Designing a nanobody against a Bacteroidota nucleotidyltransferase domain-containing protein

Target sequence: MENTLNSLISSLKLLSNNKCYLFGSIIDENRNLKNDIDILILYKNENEPKIIREKLDQILILFPIHIIFLTYEEEDELNFIQRVNAVLI

Starting nanobody, numbered sequentially along its chain: QVQLQESGGGLVQPGGSLRLSCAASGRLSGNYMMSWFRQAPGKEREFVAVAAKGKTLKFYADSVQGRFTVSRDDAKNTVYLQMNSLKPEDTAVYYCAIKDWDEGGYVLKYWGQGTQVTVSS

Predicted complex (target, then binder):
């Protein structure tokens, strides 16, 4: 888990056009390492989720990583980040 | 492709209750989010409630917090919205939406046709 998390964070930081957030149990100080890693990625263009998943492919096969993709407009409507206390990567 | 069918709307007195259902037909991936929205005449559509993947992530608009409850029956591919303590301000067409992002595919978004809820004496 820790090696997978570090690799994921490093890869996500390279996505200069996307804001990426951690949420769920992984951001708790107890670090519930039994659960999936939960990621939120904000995007603009419809093809970005596929491209981003392809860039993360090697990491995604190593551990259950759940990615929620929202457009910036959907985030404005849902206010997901605030409601789940997501942490910017 | 996925089709969504809402049901359970109707006319109810203030303080009453209704339970809306949103049944999905077709194949959903393991990574989807179901949401309820509503739109009153002459107003913009607004968020009501969301149930994200699994049973652990649910949240509500401030205006309905404590009165509405979302739940899921994954065996039936159905999401419910229990609406209690209804107010005239809750009058709207309620829409179910699904956003599904298959691990190898494109993001897919589906909307139901809506169900009318009217709260009036």
């Amino acid at each position: 888990m820790e090696n997978t998390l570090n690799s994921l964070i490093s890869s996500l930081k390279l996505l200069s056009n996307n804001k990426c957030y951690l949420f769920g149990s992984i951001i708790d100080e107890n670090r519930n390492l039994k659960n999936d890693i939960d990621i939120l990625i904000l995007y603009k263009n419809e093809n970005e989720p596929k491209i981003i998943r392809e860039k993360l492919d090697q990491i995604l096969i190593l551990f259950p990583i759940h990615i929620i993709f929202l457009t910036y407009e959907e985030e404005d409507e849902l206010n997901f980040i605030q409601r789940v206390n997501a942490v910017l990567i | 492709q996925v089709q969504l069918q809402e049901s359970g709307g109707g006319l109810v007195q203030p303080g009453g209750s209704l339970r809306l259902s949103c049944a999905a037909s077709g194949r959903l991936s393991g990574n989807y989010m179901m949401s309820w929205f509503r739109q009153a005449p002459g107003k913009e559509r607004e968020f009501v409630a969301v149930a994200a993947k699994g049973k652990t992530l649910k949240f509500y608009a401030d205006s309905v917090q404590g009165r509405f409850t979302v739940s899921r029956d994954d065996a039936k591919n159905t999401v419910y919205l229990q609406m209690n303590s209804l107010k005239p301000e809750d009058t709207a067409v309620y829409y179910c939406a699904i956003k599904d992002w298959d691990e190898g595919g494109y993001v897919l978004k589906y909307w139901g046709q809506g169900t009318q809820v009217t709260v009036s004496s």

All structures and binding outcomes here are computational predictions, not measurements.

The first design makes Phe59Trp in CDR2 and Glu103Arg in CDR3. Phe59 rests against target Phe80, Arg83 and Val84, while Glu103 has no lasting contact. Predicted binding deteriorates sharply versus the starting design, which is kept. No reliable complex emerges. Tryptophan may be too bulky for this patch, though the charge reversal could also contribute.

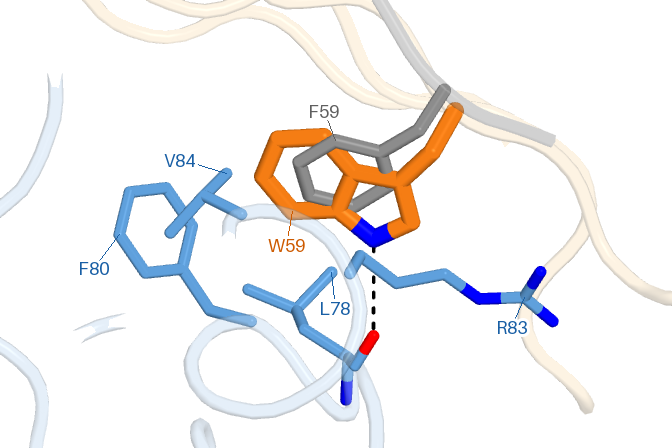
Phe59Trp near target Phe80, Arg83 and Val84, with the old side chain gray, the new one orange and target residues blue. Here and below, any dashes link polar atoms that lie close in one sampled model; the discussion ignores those that don't recur across predictions.

Next come Gly104Ile, Gly105Pro and Val107Tyr in CDR3. Both glycines graze target Lys50, Gly104 also brushes Arg53, and Val107 lies against target Pro49. Compared with the starting design, this set is predicted to reduce affinity, and it is dropped. None of the new residues holds a contact. Replacing flexible glycines may distort the loop, or tyrosine may not fit where valine does.

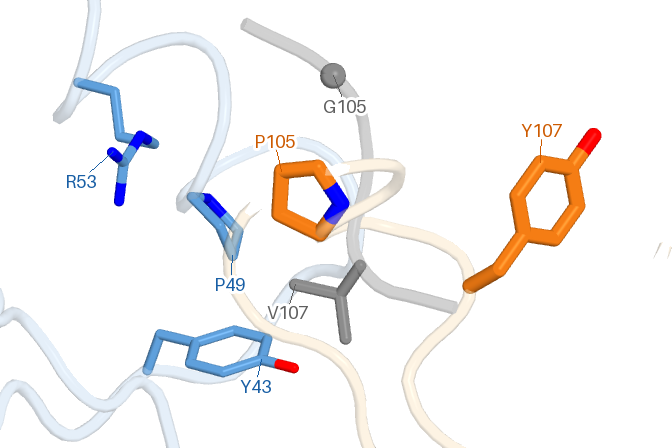
Val107Tyr and Gly105Pro with target Tyr43, Pro49 and Arg53.

Asp102Tyr and Glu103Met remove neighboring negative charges from CDR3, where Asp102 only skims target Arg53 and Glu103 is free. For this pair, predicted binding is steady, and the starting design stays. Neither replacement engages the target, though binder Asn31 gains a hydrogen bond to target His66. These charges seem to matter little here.

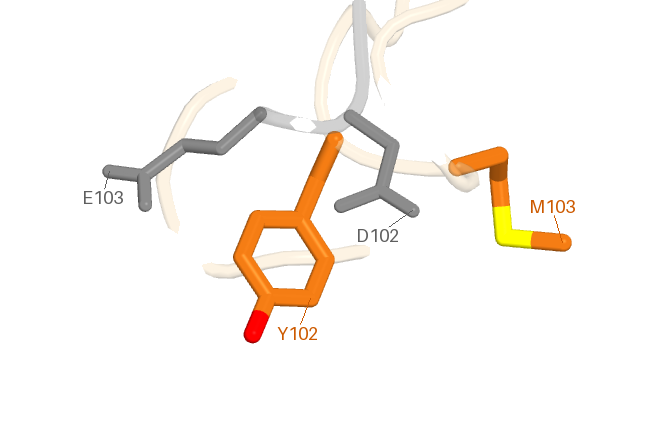
Glu103Met and Asp102Tyr, with the old binder laid onto the new pose and no target residue close enough to draw.

The next design combines Lys53Ser in CDR2 with Trp101Phe in CDR3. Lys53 leans on target His66. Trp101 covers target Ile68 and Phe69 and hydrogen-bonds to the Ile67 backbone. With these changes introduced, predicted affinity rises, making this the best design so far. Ser53 sits clear, while Phe101 keeps the hydrophobic contacts and bonds through its backbone to target Arg53. Binder Asn31 takes over the Ile67 bond, and binder Val107 reaches target Phe69. The smaller ring may let the loops settle against this strand, although either change could be responsible.

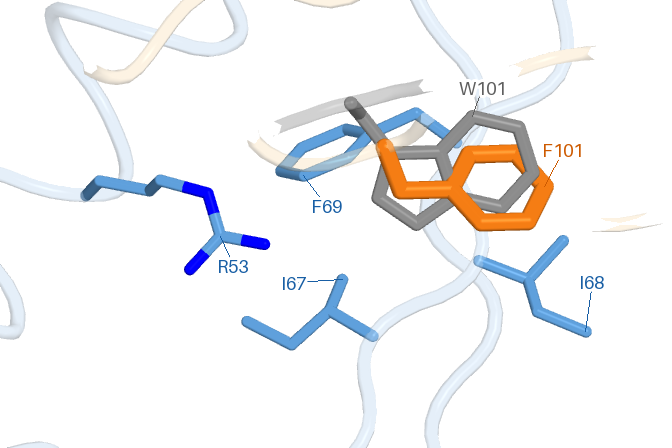
Trp101Phe with target Arg53, Ile67, Ile68 and Phe69.

On this new base come Leu57Ile in CDR2 and Phe101Ile. Leu57 contacts target Phe80 and Val84, and Phe101 spans target Ile68 and Phe69. Modelled binding deteriorates versus the best design so far, so neither is kept. Ile57 shifts to target Phe23, and Ile101 retains only Phe69. A short, branched side chain probably covers the strand less well than a ring.

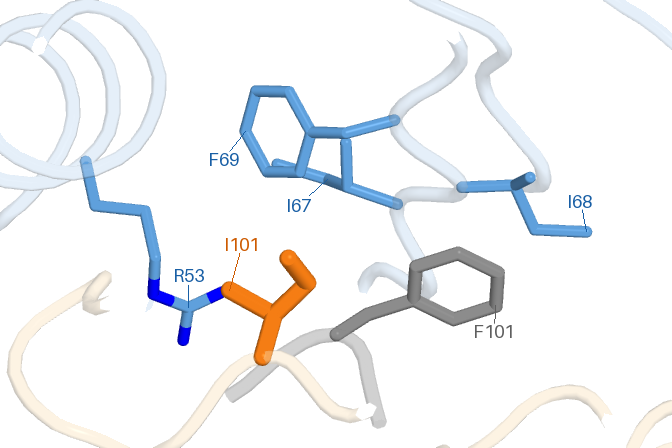
Phe101Ile with target Arg53, Ile67, Ile68 and Phe69.

Phe101Trp restores the original ring over target Ile68 and Phe69, while Tyr106Leu replaces a CDR3 residue lying against target Lys50. The pair is predicted to reduce affinity compared with the best design so far, and is set aside. Trp101 still covers both residues and bonds to the Phe69 backbone, but Leu106 loses contact. The contacts that Asn31 and Val107 gained alongside Phe101 also vanish, suggesting that the smaller ring makes room for them.

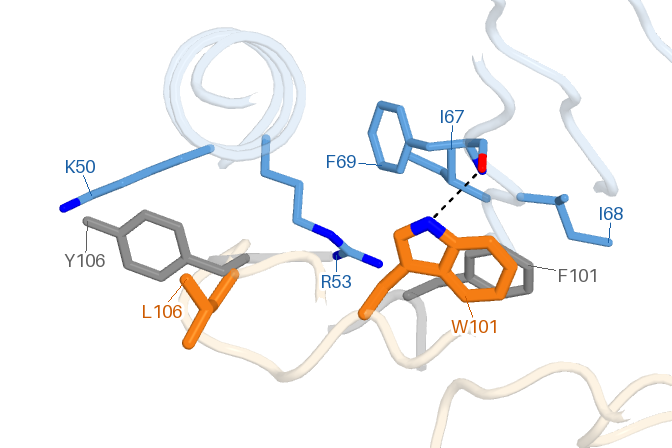
Phe101Trp and Tyr106Leu with target Lys50, Arg53 and Ile67 to Phe69.

Phe59Gly removes the ring from target Phe80, Arg83 and Val84, and Gly104Arg enlarges a residue just brushing target Lys50. For this design, predicted binding is much lower, and it is discarded. The model finds no dependable arrangement. Lost hydrophobic cover could explain this, as could a positive charge beside a target lysine.

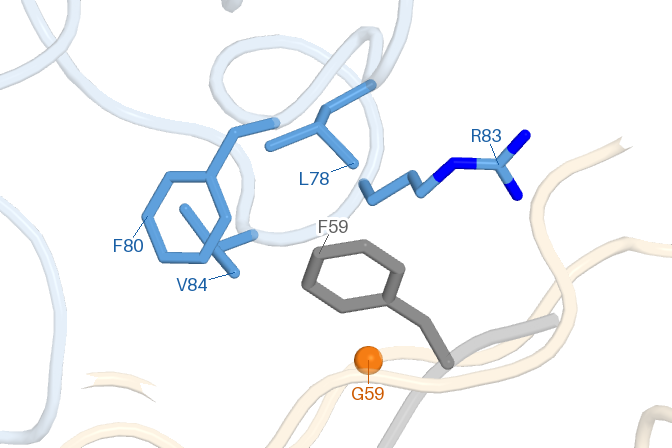
Phe59Gly with target Leu78, Phe80, Arg83 and Val84.

Leu57Ile returns with Val107Leu and Lys109Tyr in CDR3. Leu57 meets target Phe80 and Val84, Val107 meets target Pro49 and Phe69, and Lys109 forms a salt bridge with target Glu74. With these introduced, computed affinity falls, and the base is unchanged. Ile57 again moves to target Phe23, while Leu107 and Tyr109 only graze target Tyr43 and Glu74, respectively. A new salt bridge from binder Asp62 to target Arg83 apparently cannot offset the looser CDR3.

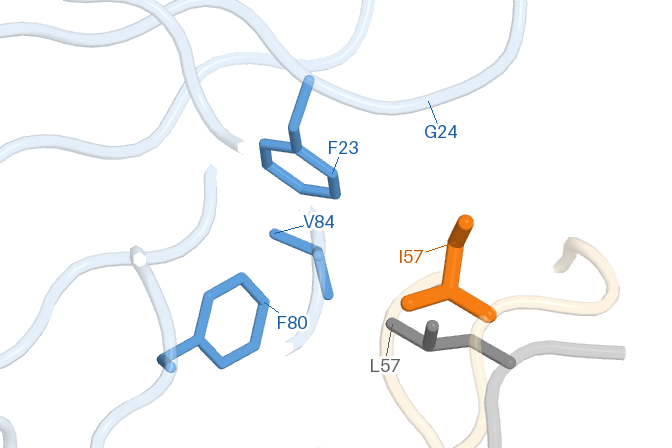
Leu57Ile with target Phe23, Gly24, Phe80 and Val84.

Lys99Arg, Phe101Gly and Asp102Ser all lie in CDR3. Lys99 hydrogen-bonds to target Tyr43 and the Phe69 backbone and pairs with Glu74. Phe101 covers target Ile68 and Phe69, and Asp102 now pairs with target Arg53. Predicted binding deteriorates versus the best design so far, which stands. Arg99 keeps the Phe69 and Glu74 bonds, but Gly101 and Ser102 make no stable contact. Uncovering the hydrophobic strand is a likely cost.

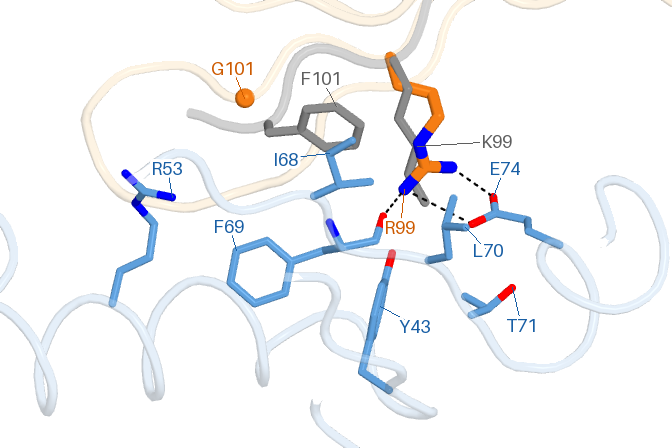
Lys99Arg and Phe101Gly with target Tyr43, Arg53, Ile68, Phe69 and Glu74.

Lys99Met, Gly105Phe and Tyr106Trp follow. Lys99 holds the polar site around target Glu74, Gly105 shares a backbone hydrogen bond with target Lys50, and Tyr106 rests on that lysine. This combination is predicted to reduce affinity greatly compared with the best design so far, and is abandoned. No trustworthy complex forms. Methionine cannot replace lysine's hydrogen bonds, and the larger rings may crowd the loop.

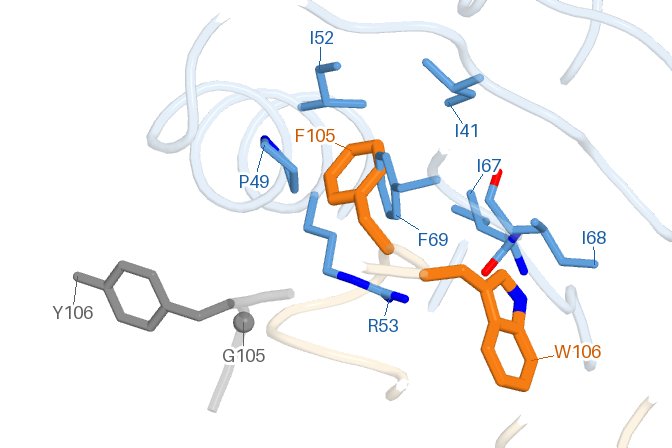
Gly105Phe and Tyr106Trp laid onto the earlier design's pose, near target Pro49, Ile52, Arg53 and Phe69.

Lys99Asn, Asp102Glu and Gly105Asp alter residues bonded to target Glu74, Arg53 and Lys50, respectively. For this set, predicted binding is steady, so the best design so far is retained. Asn99 hydrogen-bonds to Glu74, Glu102 scarcely reaches Arg53, and Asp105 forms a salt bridge with Lys50. Binder Met33 also gains target Leu78 and Phe80. Gains seem to balance losses, so lysine at position 99 is not indispensable.

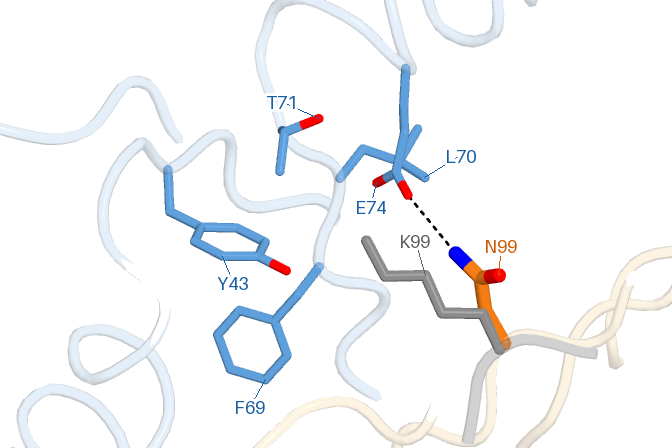
Lys99Asn with target Tyr43, Phe69 and Glu74.

Ala52Tyr and Lys55Phe in CDR2 come with Glu103Pro. Ala52 and Glu103 have no regular partners, whereas Lys55 pairs with target Asp36 and Asp38 and leans on His66. With these introduced, predicted affinity rises, and all three are carried forward. Tyr52 nestles against target Phe23 and Ile68, while Phe55 and Pro103 stay clear. Binder Met33 gains target Phe80 as Leu57 and Phe59 release it. The new hydrophobic contact plausibly outweighs the lost salt bridges, and proline may stiffen CDR3, but their effects cannot be separated.

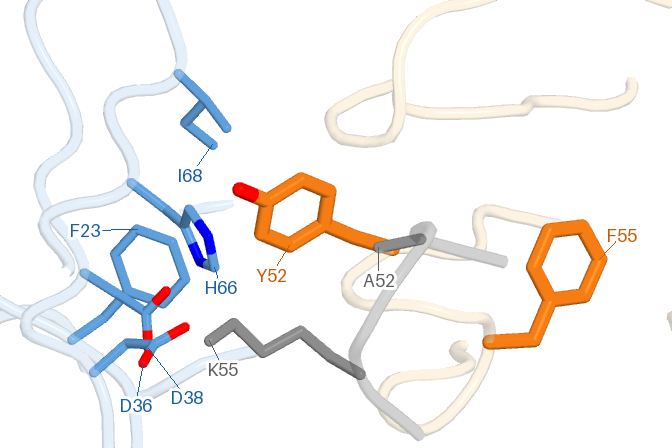
Ala52Tyr and Lys55Phe with target Phe23, Asp36, Asp38, His66 and Ile68.

Ser35Gln at the end of CDR1 is paired with Tyr106His. Ser35 grazes target Leu78, and Tyr106 now only skims target Lys50. Modelled binding deteriorates sharply versus the best design so far, and both are dropped. Gln35 brushes target Glu77 and Leu78, and His106 settles on Lys50. Binder Asn31, Met33 and Phe37 lose their holds on target Ile67, Phe80 and Leu78, respectively, perhaps because the longer glutamine disturbs the fit.

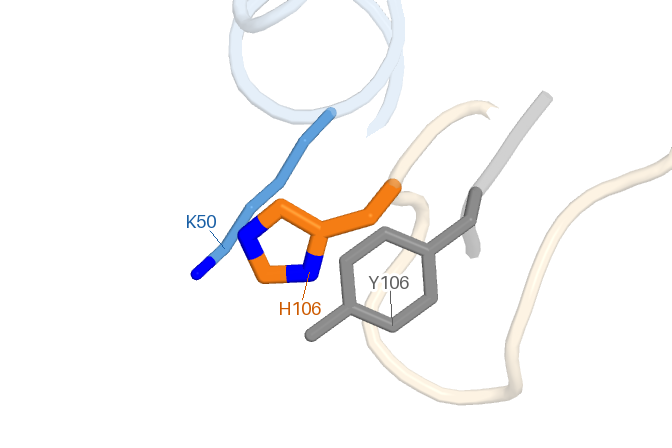
Tyr106His with target Lys50.

Next are Leu57Tyr, Phe101Asp and Asp102Asn. Leu57 now touches target Phe23, Phe101 covers target Ile68 and Phe69, and Asp102 grazes target Arg53. Compared with the best design so far, the set is predicted to reduce affinity greatly and is not kept. Tyr57 adds target Val84, and Asn102 loses contact. Asp101 pairs with Arg53 but gives up Ile68, probably a poor trade on a hydrophobic surface.

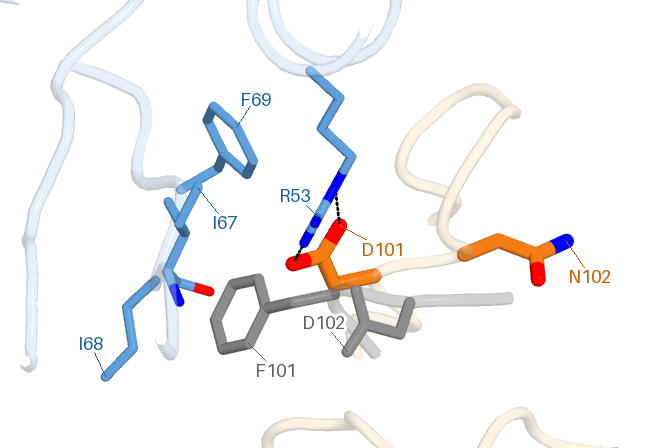
Phe101Asp and Asp102Asn with target Arg53 and Ile67 to Phe69.

Tyr52Asp, Phe101Ile and Asp102Asn replace the ring on target Phe23 and Ile68, the ring on target Ile68 and Phe69, and the light touch on target Arg53. For this design, predicted binding is much lower, leaving the base unchanged. Asp52 merely brushes target His66, Ile101 keeps only Phe69, and Asn102 sits free. Neither ring remains to cover Ile68, which likely explains much of the drop.

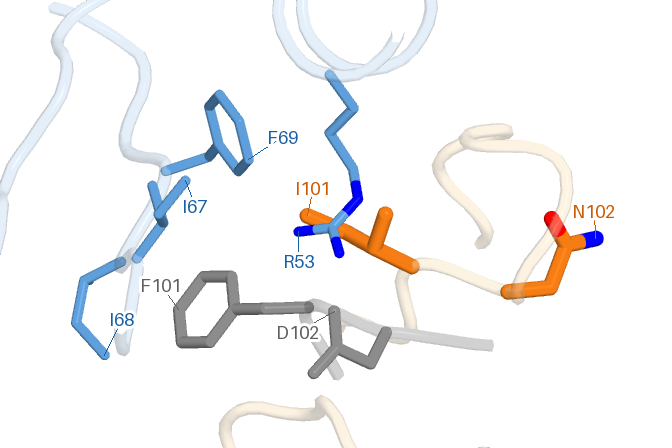
Phe101Ile and Asp102Asn with target Arg53 and Ile67 to Phe69.

Met33Ile in CDR1 accompanies Phe101Asp. Met33 lies on target Phe80, and Phe101 on target Ile68 and Phe69. With these introduced, computed affinity falls steeply, and the pair is discarded. Ile33 moves to Ile68, Asp101 holds only a salt bridge to target Arg53, and binder Asn31 loses its bond to target Ile67. Again, charge seems a poor substitute for the ring.

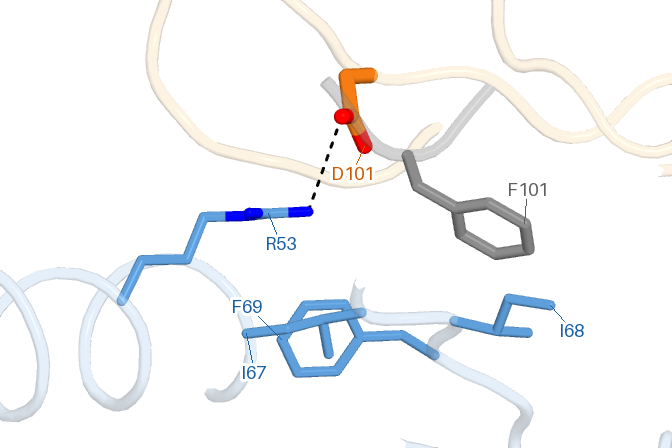
Phe101Asp with target Arg53, Ile67, Ile68 and Phe69.

Met33Leu comes with Leu108Ser in CDR3. Met33 contacts target Phe80, while Leu108 has no consistent partner. Predicted binding improves over the best design so far, and both changes are adopted. Leu33 stays on Phe80, and Ser108 remains free. Binder Leu57 regains target Val84 and Phe59 regains Phe80. Leucine may fit this hydrophobic cluster more neatly, though an indirect effect of serine is possible.

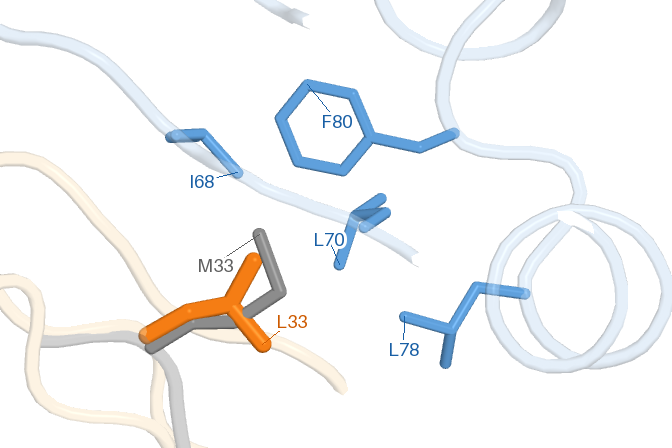
Met33Leu with target Ile68, Leu70, Leu78 and Phe80.

Asn31Lys in CDR1 and Phe101Leu alter the hydrogen bond to the target Ile67 backbone and the cover over target Ile68 and Phe69. They are predicted to reduce affinity greatly compared with the best design so far, and are dropped. Lys31 turns to target His66 and forms salt bridges with Asp36 and Asp38. Leu101 touches target Arg53 and Phe69 but misses Ile68, and the regained contacts of binder Leu57 and Phe59 disappear. The salt bridges apparently cannot compensate.

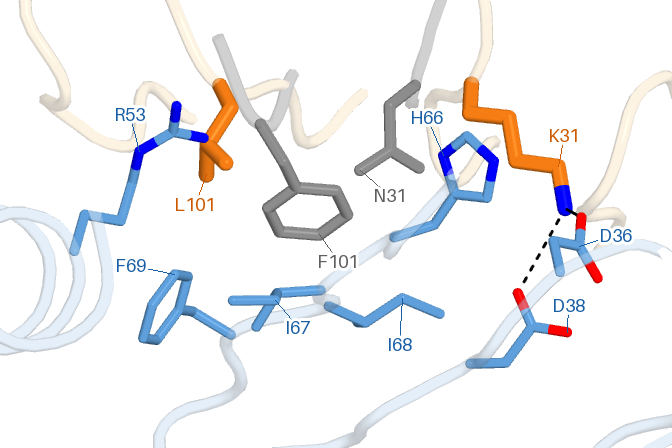
Asn31Lys and Phe101Leu with target Asp36, Asp38, Arg53 and His66 to Phe69.

Leu33Trp enlarges the residue on target Phe80, and Pro103Gly replaces a proline whose backbone now hydrogen-bonds to target Arg53. For this pair, predicted binding is much lower, and neither is kept. The complex cannot be modelled with confidence. Tryptophan may overfill the cluster, and glycine may loosen CDR3.

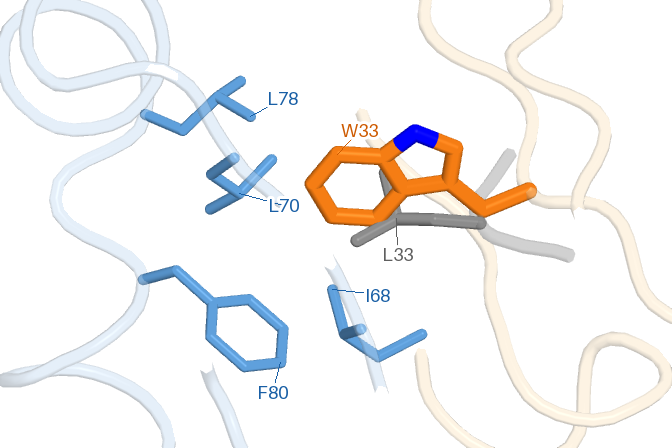
Leu33Trp with target Ile68, Leu70, Leu78 and Phe80.

The best design overall carries Met33Leu, Ala52Tyr, Lys53Ser, Lys55Phe, Trp101Phe, Glu103Pro and Leu108Ser. Its interface is modelled confidently, and it is predicted to bind far better than the start.

Final sequence: QVQLQESGGGLVQPGGSLRLSCAASGRLSGNYLMSWFRQAPGKEREFVAVAYSGFTLKFYADSVQGRFTVSRDDAKNTVYLQMNSLKPEDTAVYYCAIKDFDPGGYVSKYWGQGTQVTVSS

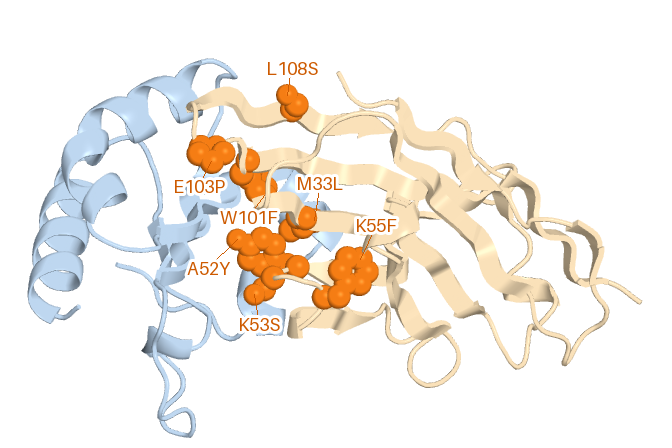
The final complex, with the target pale blue, the binder pale orange and side chains differing from the start as orange spheres.

The predictions favor closely fitted hydrophobic cover on two parts of this target. Around target Phe23, Ile68 and Phe69, they favor aromatic rings at binder positions 52 and 101, with Val107 alongside. Around target Leu78, Phe80 and Val84, they favor leucines at 33 and 57 and phenylalanine at 59, supported by framework Phe37 and Phe47.

Polar contacts complete the modelled interface. Binder Asn31 bonds to the target Ile67 backbone, Lys99 and Lys109 pair with target Glu74, and Arg45 pairs with target Glu77. Position 99 appears to need a hydrogen-bond donor, while the backbones of Pro103 and Gly105 hold target Arg53 and Lys50.

Although changes always come in groups, the predictions argue against aliphatic, tiny or acidic residues at 101, tryptophan at 33 or 59, and enlarging 35 or 107. Above all, they disfavor giving up hydrophobic cover or a backbone hydrogen bond to gain a salt bridge.